# Shaping an antibody against GltC

The target is a segment of GltC, a bacterial transcriptional regulator.

Target sequence: MDLRQLEYIVEIAEEKNITKAAKKLYITQSALNQTLLKLEKEIGEPLFERSKLNLYLTEIGKIYVEEAKKILEIKKKHMKKLMR

Starting antibody Fv: VH: DVQLQESGPSLVKPSQTLSLTCSVTGDSITRGDWSWIRKFPGNRLEYMGYVTNEGKTGYNPSLKSRISITRDTSKNQYYLDLNSVTTEDTATYYCANLNRGYWGQGTLVTVSA VL: DIVLTQSPATLSVTPGNSVSLSCRASQSVDQDLHWYQQKSHESPRLLIKYAFMRHSGIPSRFRGRGRGTRFRLSINSVETEDFGMYFCQQDLTLIDTFGGGTKLEIK

Structure prediction before any mutation:
């Protein structure tokens, strides 16, 4: 599990748009999309459903994002303790 | 299992409207995007248009306002209307959900006098 | 409009041999390129999504590669059931486009 992957997926979910998420993450849309597709292949299930006009979380995607946010919050708290 | 089935006339006269129904079982047409595709003699595929999970539509410009896609969520069906047909509209018509890989069996529509 | 050009138009192969089918896009579609098989009198069957991801139930002898404008579908050790038409499709644009197809036939 790569913590950067978690950040990427959470950002896609928040922006509901891969291009906007990539801009905010300072990477290319193509790199972010490739990361998403690789992760979905590893899980064996899509995390997002790509509609013509919108991007939606699947049920698996909702679970993934909820757990990813918890993991990222734990990391943030540990880093604060270390920097004090 | 998800099944898609096209229904409608197999013969339509020039200048008339071609009307087809896609009946979907095993999934809701309010989930994902649903499309019409046709295959001409000679195996050329043409994407005709879509209706989204929210009911918004988009159409291939090549069909130039001749096309309309509608749906009835209570029947779990969506529809194709193609106006002012000519013999060049003779094709096998498919309904599909391309993202999930669902295709109907296809129905041959011949436009002939 | 993004034009997909498939080659060759027809590919004759003896069962057991391997083949590679080409799809070229007129402009980049990144990885929004998908592959279908259509046998005579059947509906298209989704093989590969996003250039490389086999759809559920697709045998491992089917493999996809590519990104941008050049894509290939490989079939290792072709079986008699594999003969038919193969199409690539892009959905980067709202209105999808399909390639002209490659006919895979017995040699």
């Amino acid at each position: 599990m790569d913590l950067r992957q978690l950040e990427y997926i959470v950002e896609i979910a928040e922006e509901k748009n891969i291009t906007k998420a990539a801009k905010k993450l300072y990477i290319t849309q193509s790199a972010l999309n490739q990361t998403l597709l690789k992760l979905e292949k590893e899980i064996g299930e899509p995390l997002f459903e790509r509609s013509k006009l919108n991007l939606y979380l699947t049920e698996i995607g909702k679970i993934y994002v909820e757990e990813a946010k918890k993991i990222l919050e734990i990391k943030k708290k540990h880093m604060k303790k270390l920097m004090r | 299992d998800v099944q898609l089935q096209e229904s409608g006339p197999s013969l339509v006269k020039p200048s008339q409207t071609l009307s087809l129904t896609c009946s979907v079982t095993g999934d809701s047409i309010t989930r994902g995007d649903w499309s019409w595709i046709r295959k001409f003699p000679g195996n050329r595929l043409e994407y005709m248009g879509y209706v989204t999970n929210e009911g918004k539509t988009g159409y291939n410009p090549s069909l130039k306002s001749r096309i309309s896609i509608t749906r009835d969520t209570s029947k779990n069906q969506y529809y194709l209307d193609l106006n002012s047909v000519t013999t060049e509209d003779t094709a096998t018509y498919y309904c599909a959900n391309l993202n999930r890989g669902y295709w109907g069996q296809g129905t041959l529509v011949t436009v002939s006098a | 409009d993004i034009v997909l050009t498939q080659s060759p138009a027809t590919l004759s192969v003896t069962p057991g041999n391997s083949v590679s089918l080409s799809c070229r896009a007129s402009q980049s579609v990144d990885q929004d390129l998908h592959w279908y098989q259509q046998k005579s009198h059947e509906s298209p069957r989704l093989l590969i999504k996003y250039a490389f991801m086999r759809h559920s139930g697709i045998p491992s002898r089917f493999r996809g590669r590519g990104r941008g404008t050049r894509f290939r579908l490989s079939i290792n050790s072709v079986e008699t059931e594999d003969f038919g038409m193969y199409f690539c499709q892009q959905d980067l644009t709202l209105i999808d486009t399909f390639g002209g197809g490659t006919k895979l036939e017995i040699k």

The site spans a helical stretch that includes S30, Q34, L37 and K41, and a strand-and-loop stretch from E49 to Y56. Antibody residues are marked heavy or light and numbered sequentially along each chain, while unmarked residues belong to the target. Each round makes swaps in the parent, the best design so far. All structures and binding effects are computed, not measured, and may be mistaken.

## Round 1

Following light Y50K and light L94Q, how does binding compare with the parent's? It is predicted to be worse.

In the parent, light Y50 in CDR-L2 rests against target L37 and R50. Light L94 in CDR-L3 lies against K52 and L53, and its backbone hydrogen-bonds to K52. The variant cannot be placed reliably, but both swaps make a greasy surface more polar, and either could be costly.

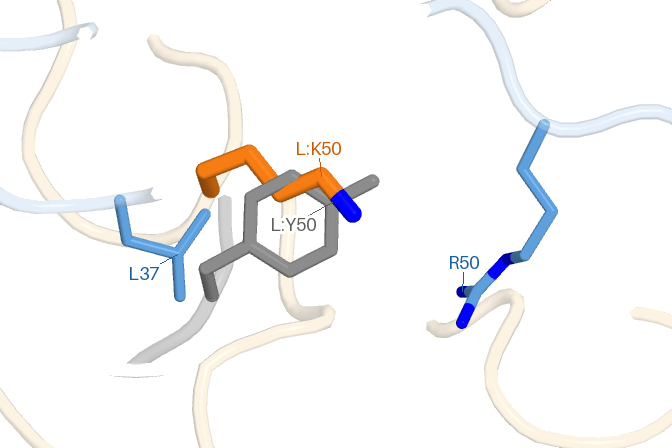
Light Y50K near target L37 and R50, with the old side chain gray, the new one orange and target residues blue. Here and below, any dashes link polar atoms that lie close in one sampled model; some don't hold up in repeat predictions, and the text doesn't count them.

## Round 2

Are heavy Y50R and light T93S good or bad for binding? Very bad, by prediction.

Heavy Y50 in CDR-H2 leans on target K52, which light T93 only grazes. No dependable pose emerges. Arginine would put a positive charge beside that lysine, making it the likelier culprit.

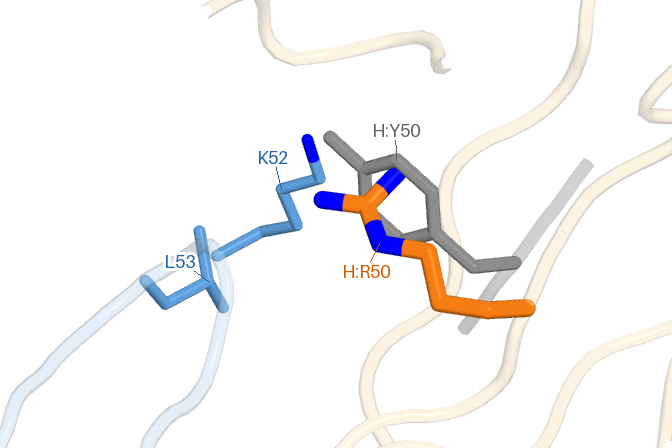
Heavy Y50R near target K52 and L53.

## Round 3

Do heavy K56V and light L94W enhance affinity, reduce it or leave it alone? They are expected to reduce it.

Both original residues touch target L53. Valine may be too short to reach it, and tryptophan may crowd the loop, though the variant's placement is too uncertain to tell.

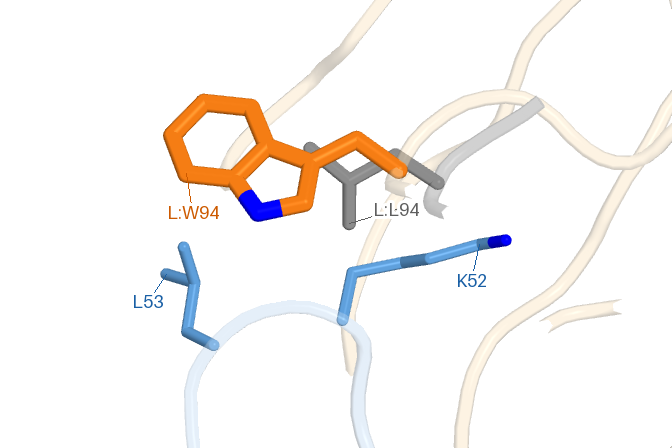
Light L94W near target K52 and L53.

## Round 4

Do light Y50P and light D96E rate as positive, negative or null for affinity? Strongly negative, most likely.

Proline removes the ring that covers target L37 and R50 and may distort CDR-L2. Glutamate keeps the charge of light D96, but its extra length could upset the salt bridge to K52. Without a trustworthy pose, both remain conjectures.

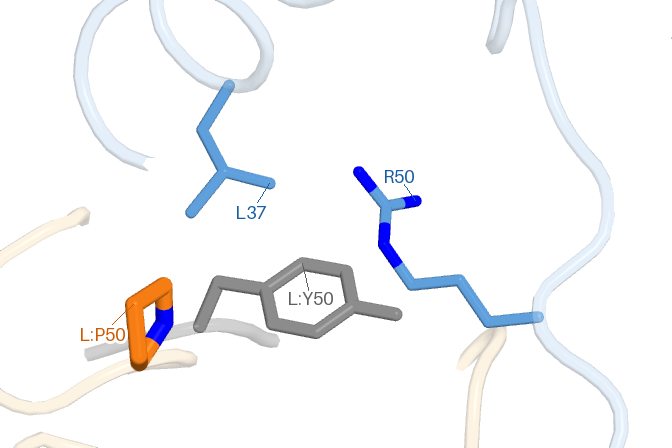
Light Y50P near target L37 and R50.

## Round 5

Does heavy Y50E favour or disfavour binding? It is predicted to disfavour it greatly.

An acid beside target K52 sounds attractive, yet this swap alone leaves the complex without a settled pose. Heavy D33 and light D96 already flank the lysine, so a ring against its hydrocarbon stem is probably worth more than another charge.

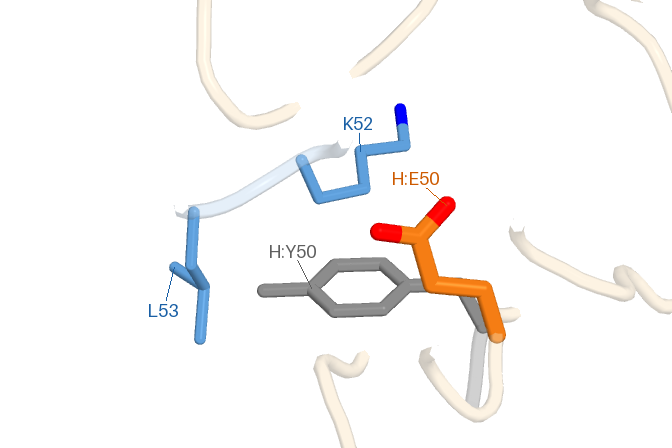
Heavy Y50E near target K52 and L53, laid onto the earlier design's pose.

## Round 6

How does the binder compare with its parent after light L92R? It is modelled to bind better.

The leucine in CDR-L3 has no lasting contact with the target, and the arginine merely brushes Q29. A long polar side chain may suit this edge, but so faint a contact does not explain the gain. This variant becomes the parent.

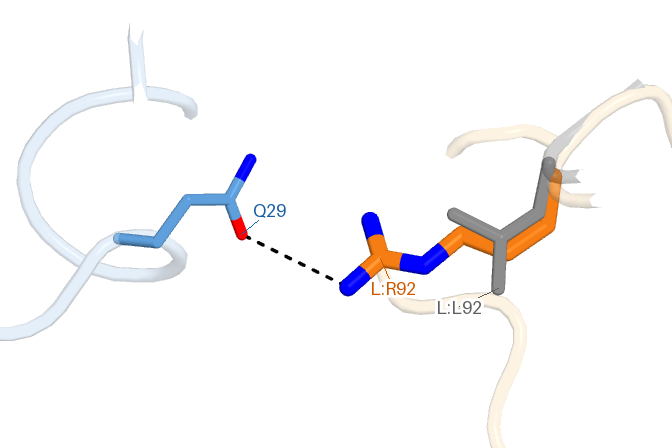
Light L92R near target Q29.

## Round 7

Is heavy E54D good or bad for binding? Neither, in the prediction.

In this parent, the CDR-H2 glutamate only skims target N54 and Y56. The shorter aspartate falls out of steady contact, apparently with little to lose. The parent stays.

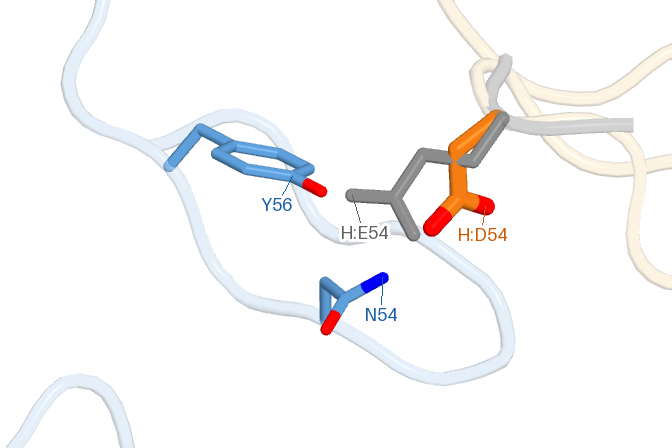
Heavy E54D near target N54 and Y56.

## Round 8

Are heavy D33M and heavy R100K affinity-enhancing, affinity-reducing or neutral? Sharply affinity-reducing, as computed.

Heavy D33 in CDR-H1 sits against target S51 and K52 and hydrogen-bonds to the K52 backbone, which methionine's side chain cannot replicate. Heavy R100 in CDR-H3 forms a salt bridge with E49, which lysine might hold less well. The variant has no reliable pose, and the two effects cannot be separated.

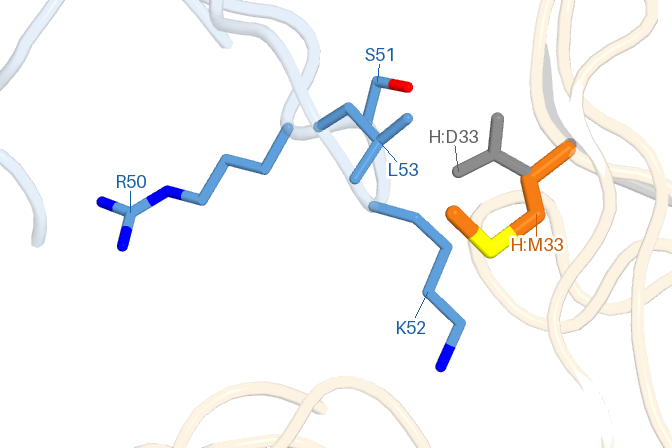
Heavy D33M near target R50, S51, K52 and L53, laid onto the earlier design's pose.

## Round 9

Is light D30Q positive, negative or null for affinity? Negative, according to the model.

The CDR-L1 aspartate hydrogen-bonds to target S30, whereas glutamine bonds to Q29. Light R67, a framework residue, also loses its bonds to the side chain and backbone of S30. The short acid seems to organise a network that one new bond cannot replace.

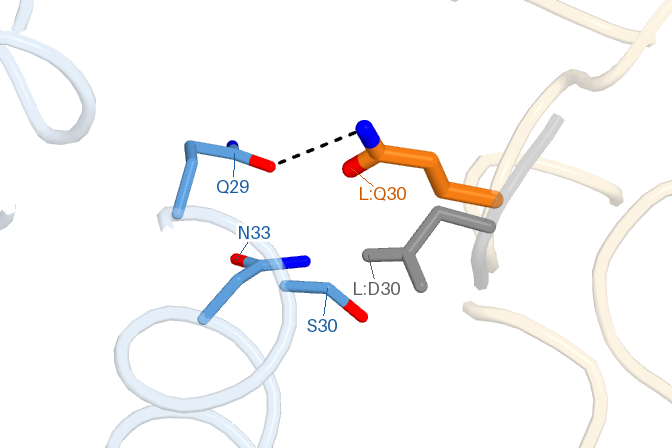
Light D30Q near target Q29, S30 and N33.

## Round 10

Do heavy Y50R and light D30Q together favour binding or disfavour it? They are expected to disfavour it severely.

The pair removes the ring beside target K52 and the aspartate bonded to S30, and no credible pose results. The fall exceeds that for light D30Q alone, suggesting that the arginine adds harm.

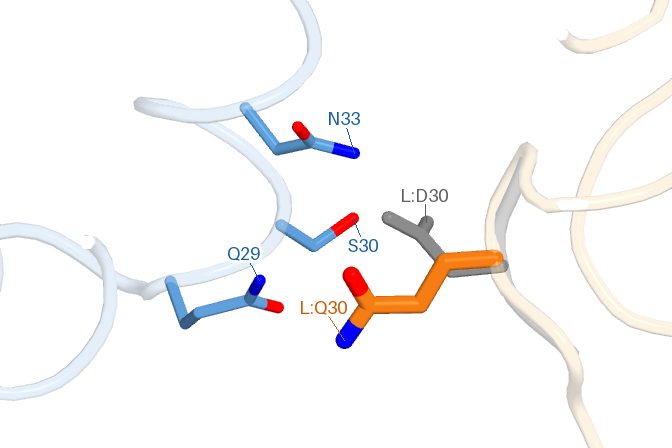
Light D30Q near target Q29, S30 and N33, laid onto the earlier design's pose.

## Round 11

Following heavy Y50F, how does binding compare with the parent's? It is predicted to be comparable.

Phenylalanine lies against target K52 just as tyrosine does. The hydroxyl thus looks dispensable, and the ring appears to be what counts. The parent is kept.

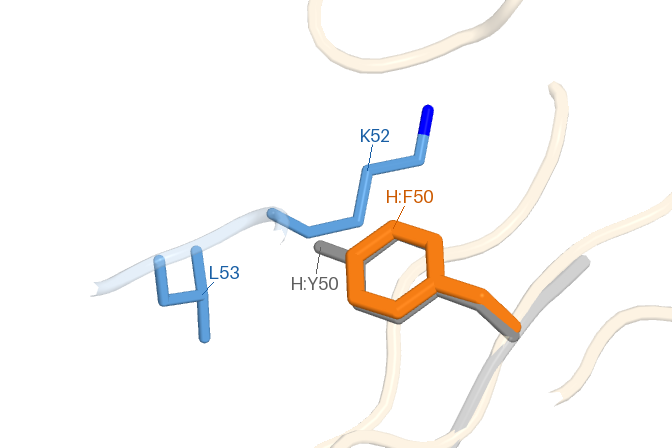
Heavy Y50F near target K52 and L53.

## Round 12

Good or bad for binding: heavy Y50Q with heavy E54R? Very bad, the model suggests.

Glutamine takes the ring from target K52, while arginine reverses a charge near N54 and Y56. The variant's position is unresolved. Ring loss fits the earlier rounds, although the arginine may contribute.

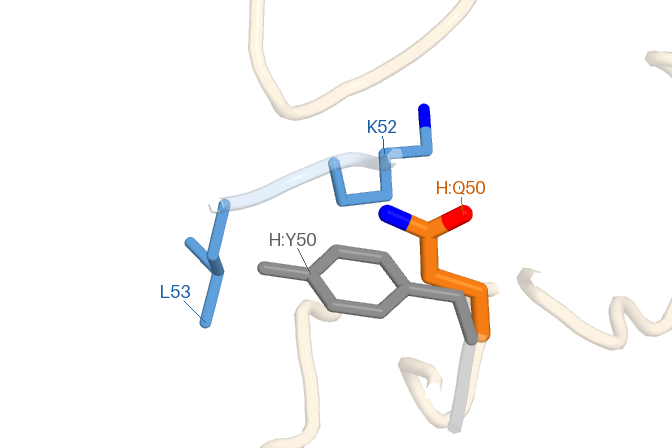
Heavy Y50Q near target K52 and L53, laid onto the earlier design's pose.

## Round 13

Where do heavy N53V and light Q31I fall: affinity-enhancing, affinity-reducing or neutral? Neutral, by prediction.

Heavy V53 still touches target Y56 but lacks the asparagine's hydrogen bond. Light I31 meets Q34, where the glutamine met L37. Heavy E54 gains a bond to N54, while light F52 loses contact with L37 and K41. Gains and losses may cancel, and the parent stands.

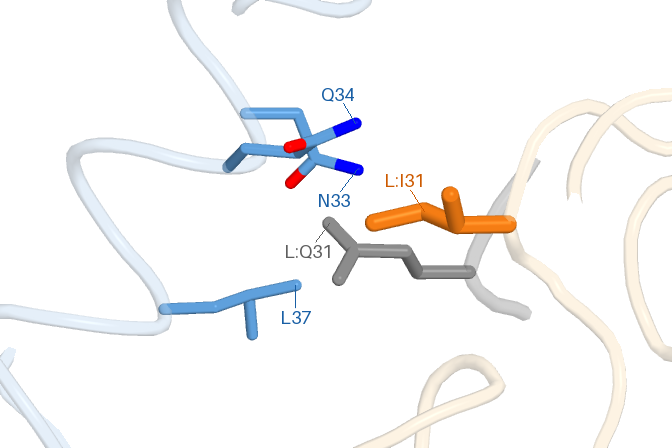
Light Q31I near target N33, Q34 and L37.

## Round 14

Do heavy T52V and light M53I rate as positive, negative or null for affinity? Positive, most likely.

Valine replaces threonine's hydroxyl with a methyl and touches target K52 as well as L53, plausibly suiting their hydrocarbon surfaces. Light I53 keeps methionine's contacts with L37 and K41 but drops E40. Neither swap is tested alone, and both pass into the new parent.

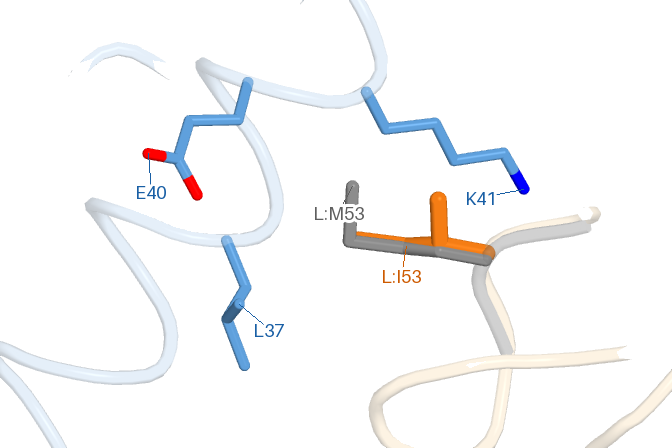
Light M53I near target L37, E40 and K41.

## Round 15

Do light D30E and light Q31E favour or disfavour binding? They strongly disfavour it in the model.

Light E31 keeps the contact with target L37 and adds hydrogen bonds to N33 and Q34. However, light E30 gives up S30 and only grazes Q29 and N33. Light R67 loses its bonds to Q34 and the S30 backbone, and light I53 leaves L37. As in round 9, a longer residue at light 30 may unsettle the network.

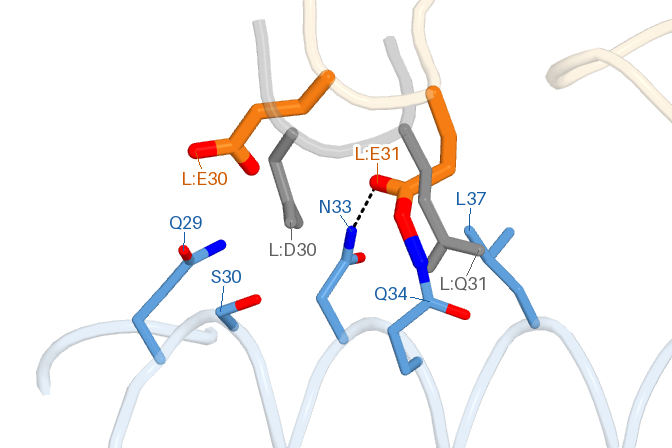
Light Q31E and light D30E near target Q29, S30, N33, Q34 and L37.

## Round 16

With heavy G32S and heavy Y50R, how does the binder compare with its parent? It is predicted to bind far worse.

Heavy G32 just reaches target E49, and serine adds bulk there. No pose is convincing, but the serine need not be responsible, since every variant lacking the ring beside K52 has fared this poorly.

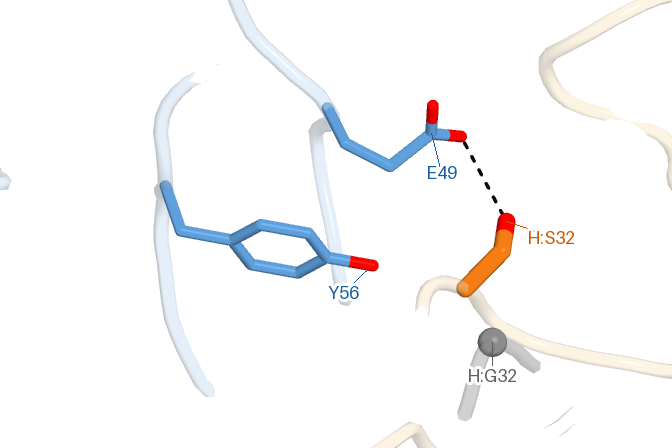
Heavy G32S near target E49 and Y56.

## Round 17

Are light D32K and light R92K good or bad for binding? Very bad, as computed.

The original residues have faint contacts with target N33 and Q29 respectively, and neither lysine holds any. Light D30 also loses its bond to S30, light Q31 leaves L37, and light F52 leaves K41. The charge reversal may disturb CDR-L1, though the swap at light 92 could share the cost.

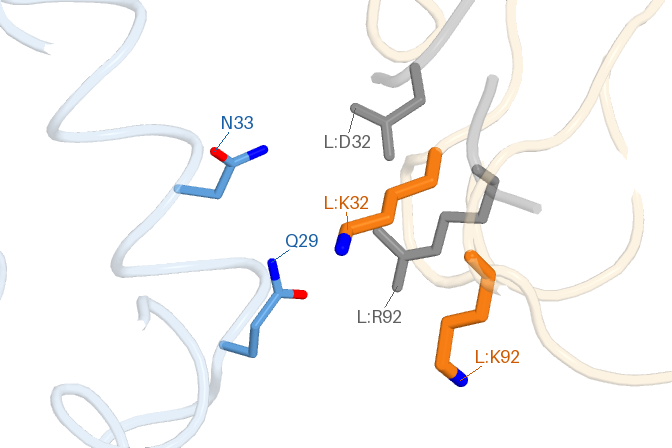
Light D32K and light R92K near target Q29 and N33.

## Round 18

Do heavy N53P and light Q31L enhance affinity, reduce it or do neither? They are predicted to enhance it.

Proline gives up the hydrogen bond to target Y56 and only brushes it and S51, but neighbouring heavy E54 now bonds to N54 and Y56. Light L31 covers both Q34 and L37, whereas isoleucine in round 13 reached only Q34. A stiffer CDR-H2, a better fit on the helix, or both could account for the gain. Both swaps are kept.

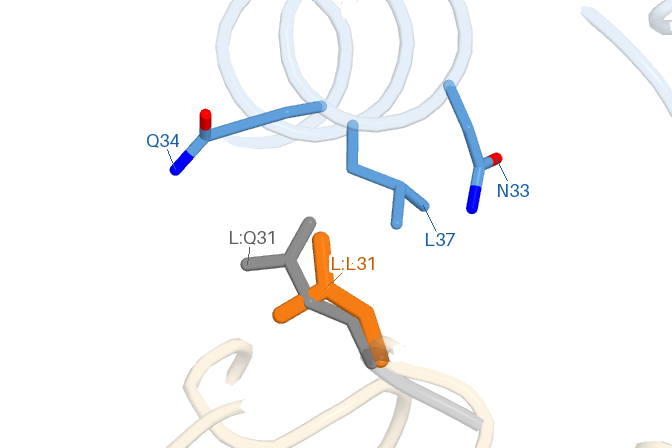
Light Q31L near target N33, Q34 and L37.

## What does GltC want from a binder?

The best design carries heavy T52V and N53P with light Q31L, M53I and L92R. It is predicted to bind far better than the start, with a confidently modelled interface.

Final sequence: VH: DVQLQESGPSLVKPSQTLSLTCSVTGDSITRGDWSWIRKFPGNRLEYMGYVVPEGKTGYNPSLKSRISITRDTSKNQYYLDLNSVTTEDTATYYCANLNRGYWGQGTLVTVSA VL: DIVLTQSPATLSVTPGNSVSLSCRASQSVDLDLHWYQQKSHESPRLLIKYAFIRHSGIPSRFRGRGRGTRFRLSINSVETEDFGMYFCQQDRTLIDTFGGGTKLEIK

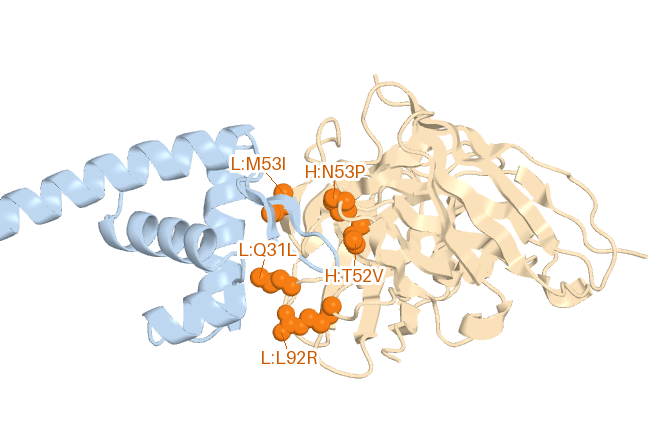
The final complex, with the target pale blue, the binder pale orange and side chains changed from the start as orange spheres.

Around target K52, the predictions favour an aromatic ring at heavy 50, tyrosine or phenylalanine, flanked by the aspartates at heavy 33 and light 96. Heavy V52 and light L94 add nonpolar cover, and heavy R100 pairs with E49. Apart from the ring, these residues are changed only in pairs, so their individual worth is less certain.

On the helix, the models favour a short acid at light 30, working with light R67 to hold target S30. Aromatic and aliphatic side chains at light 31, 50, 52 and 53 surround L37. At the edges, arginine is preferred to leucine at light 92, and heavy 54 tolerates either acid.

The predictions argue against charged or polar replacements for the ring at heavy 50, longer residues at light 30 and, more tentatively, a positive charge at light 32. New hydrogen bonds appear to be a poor trade when they displace an existing network.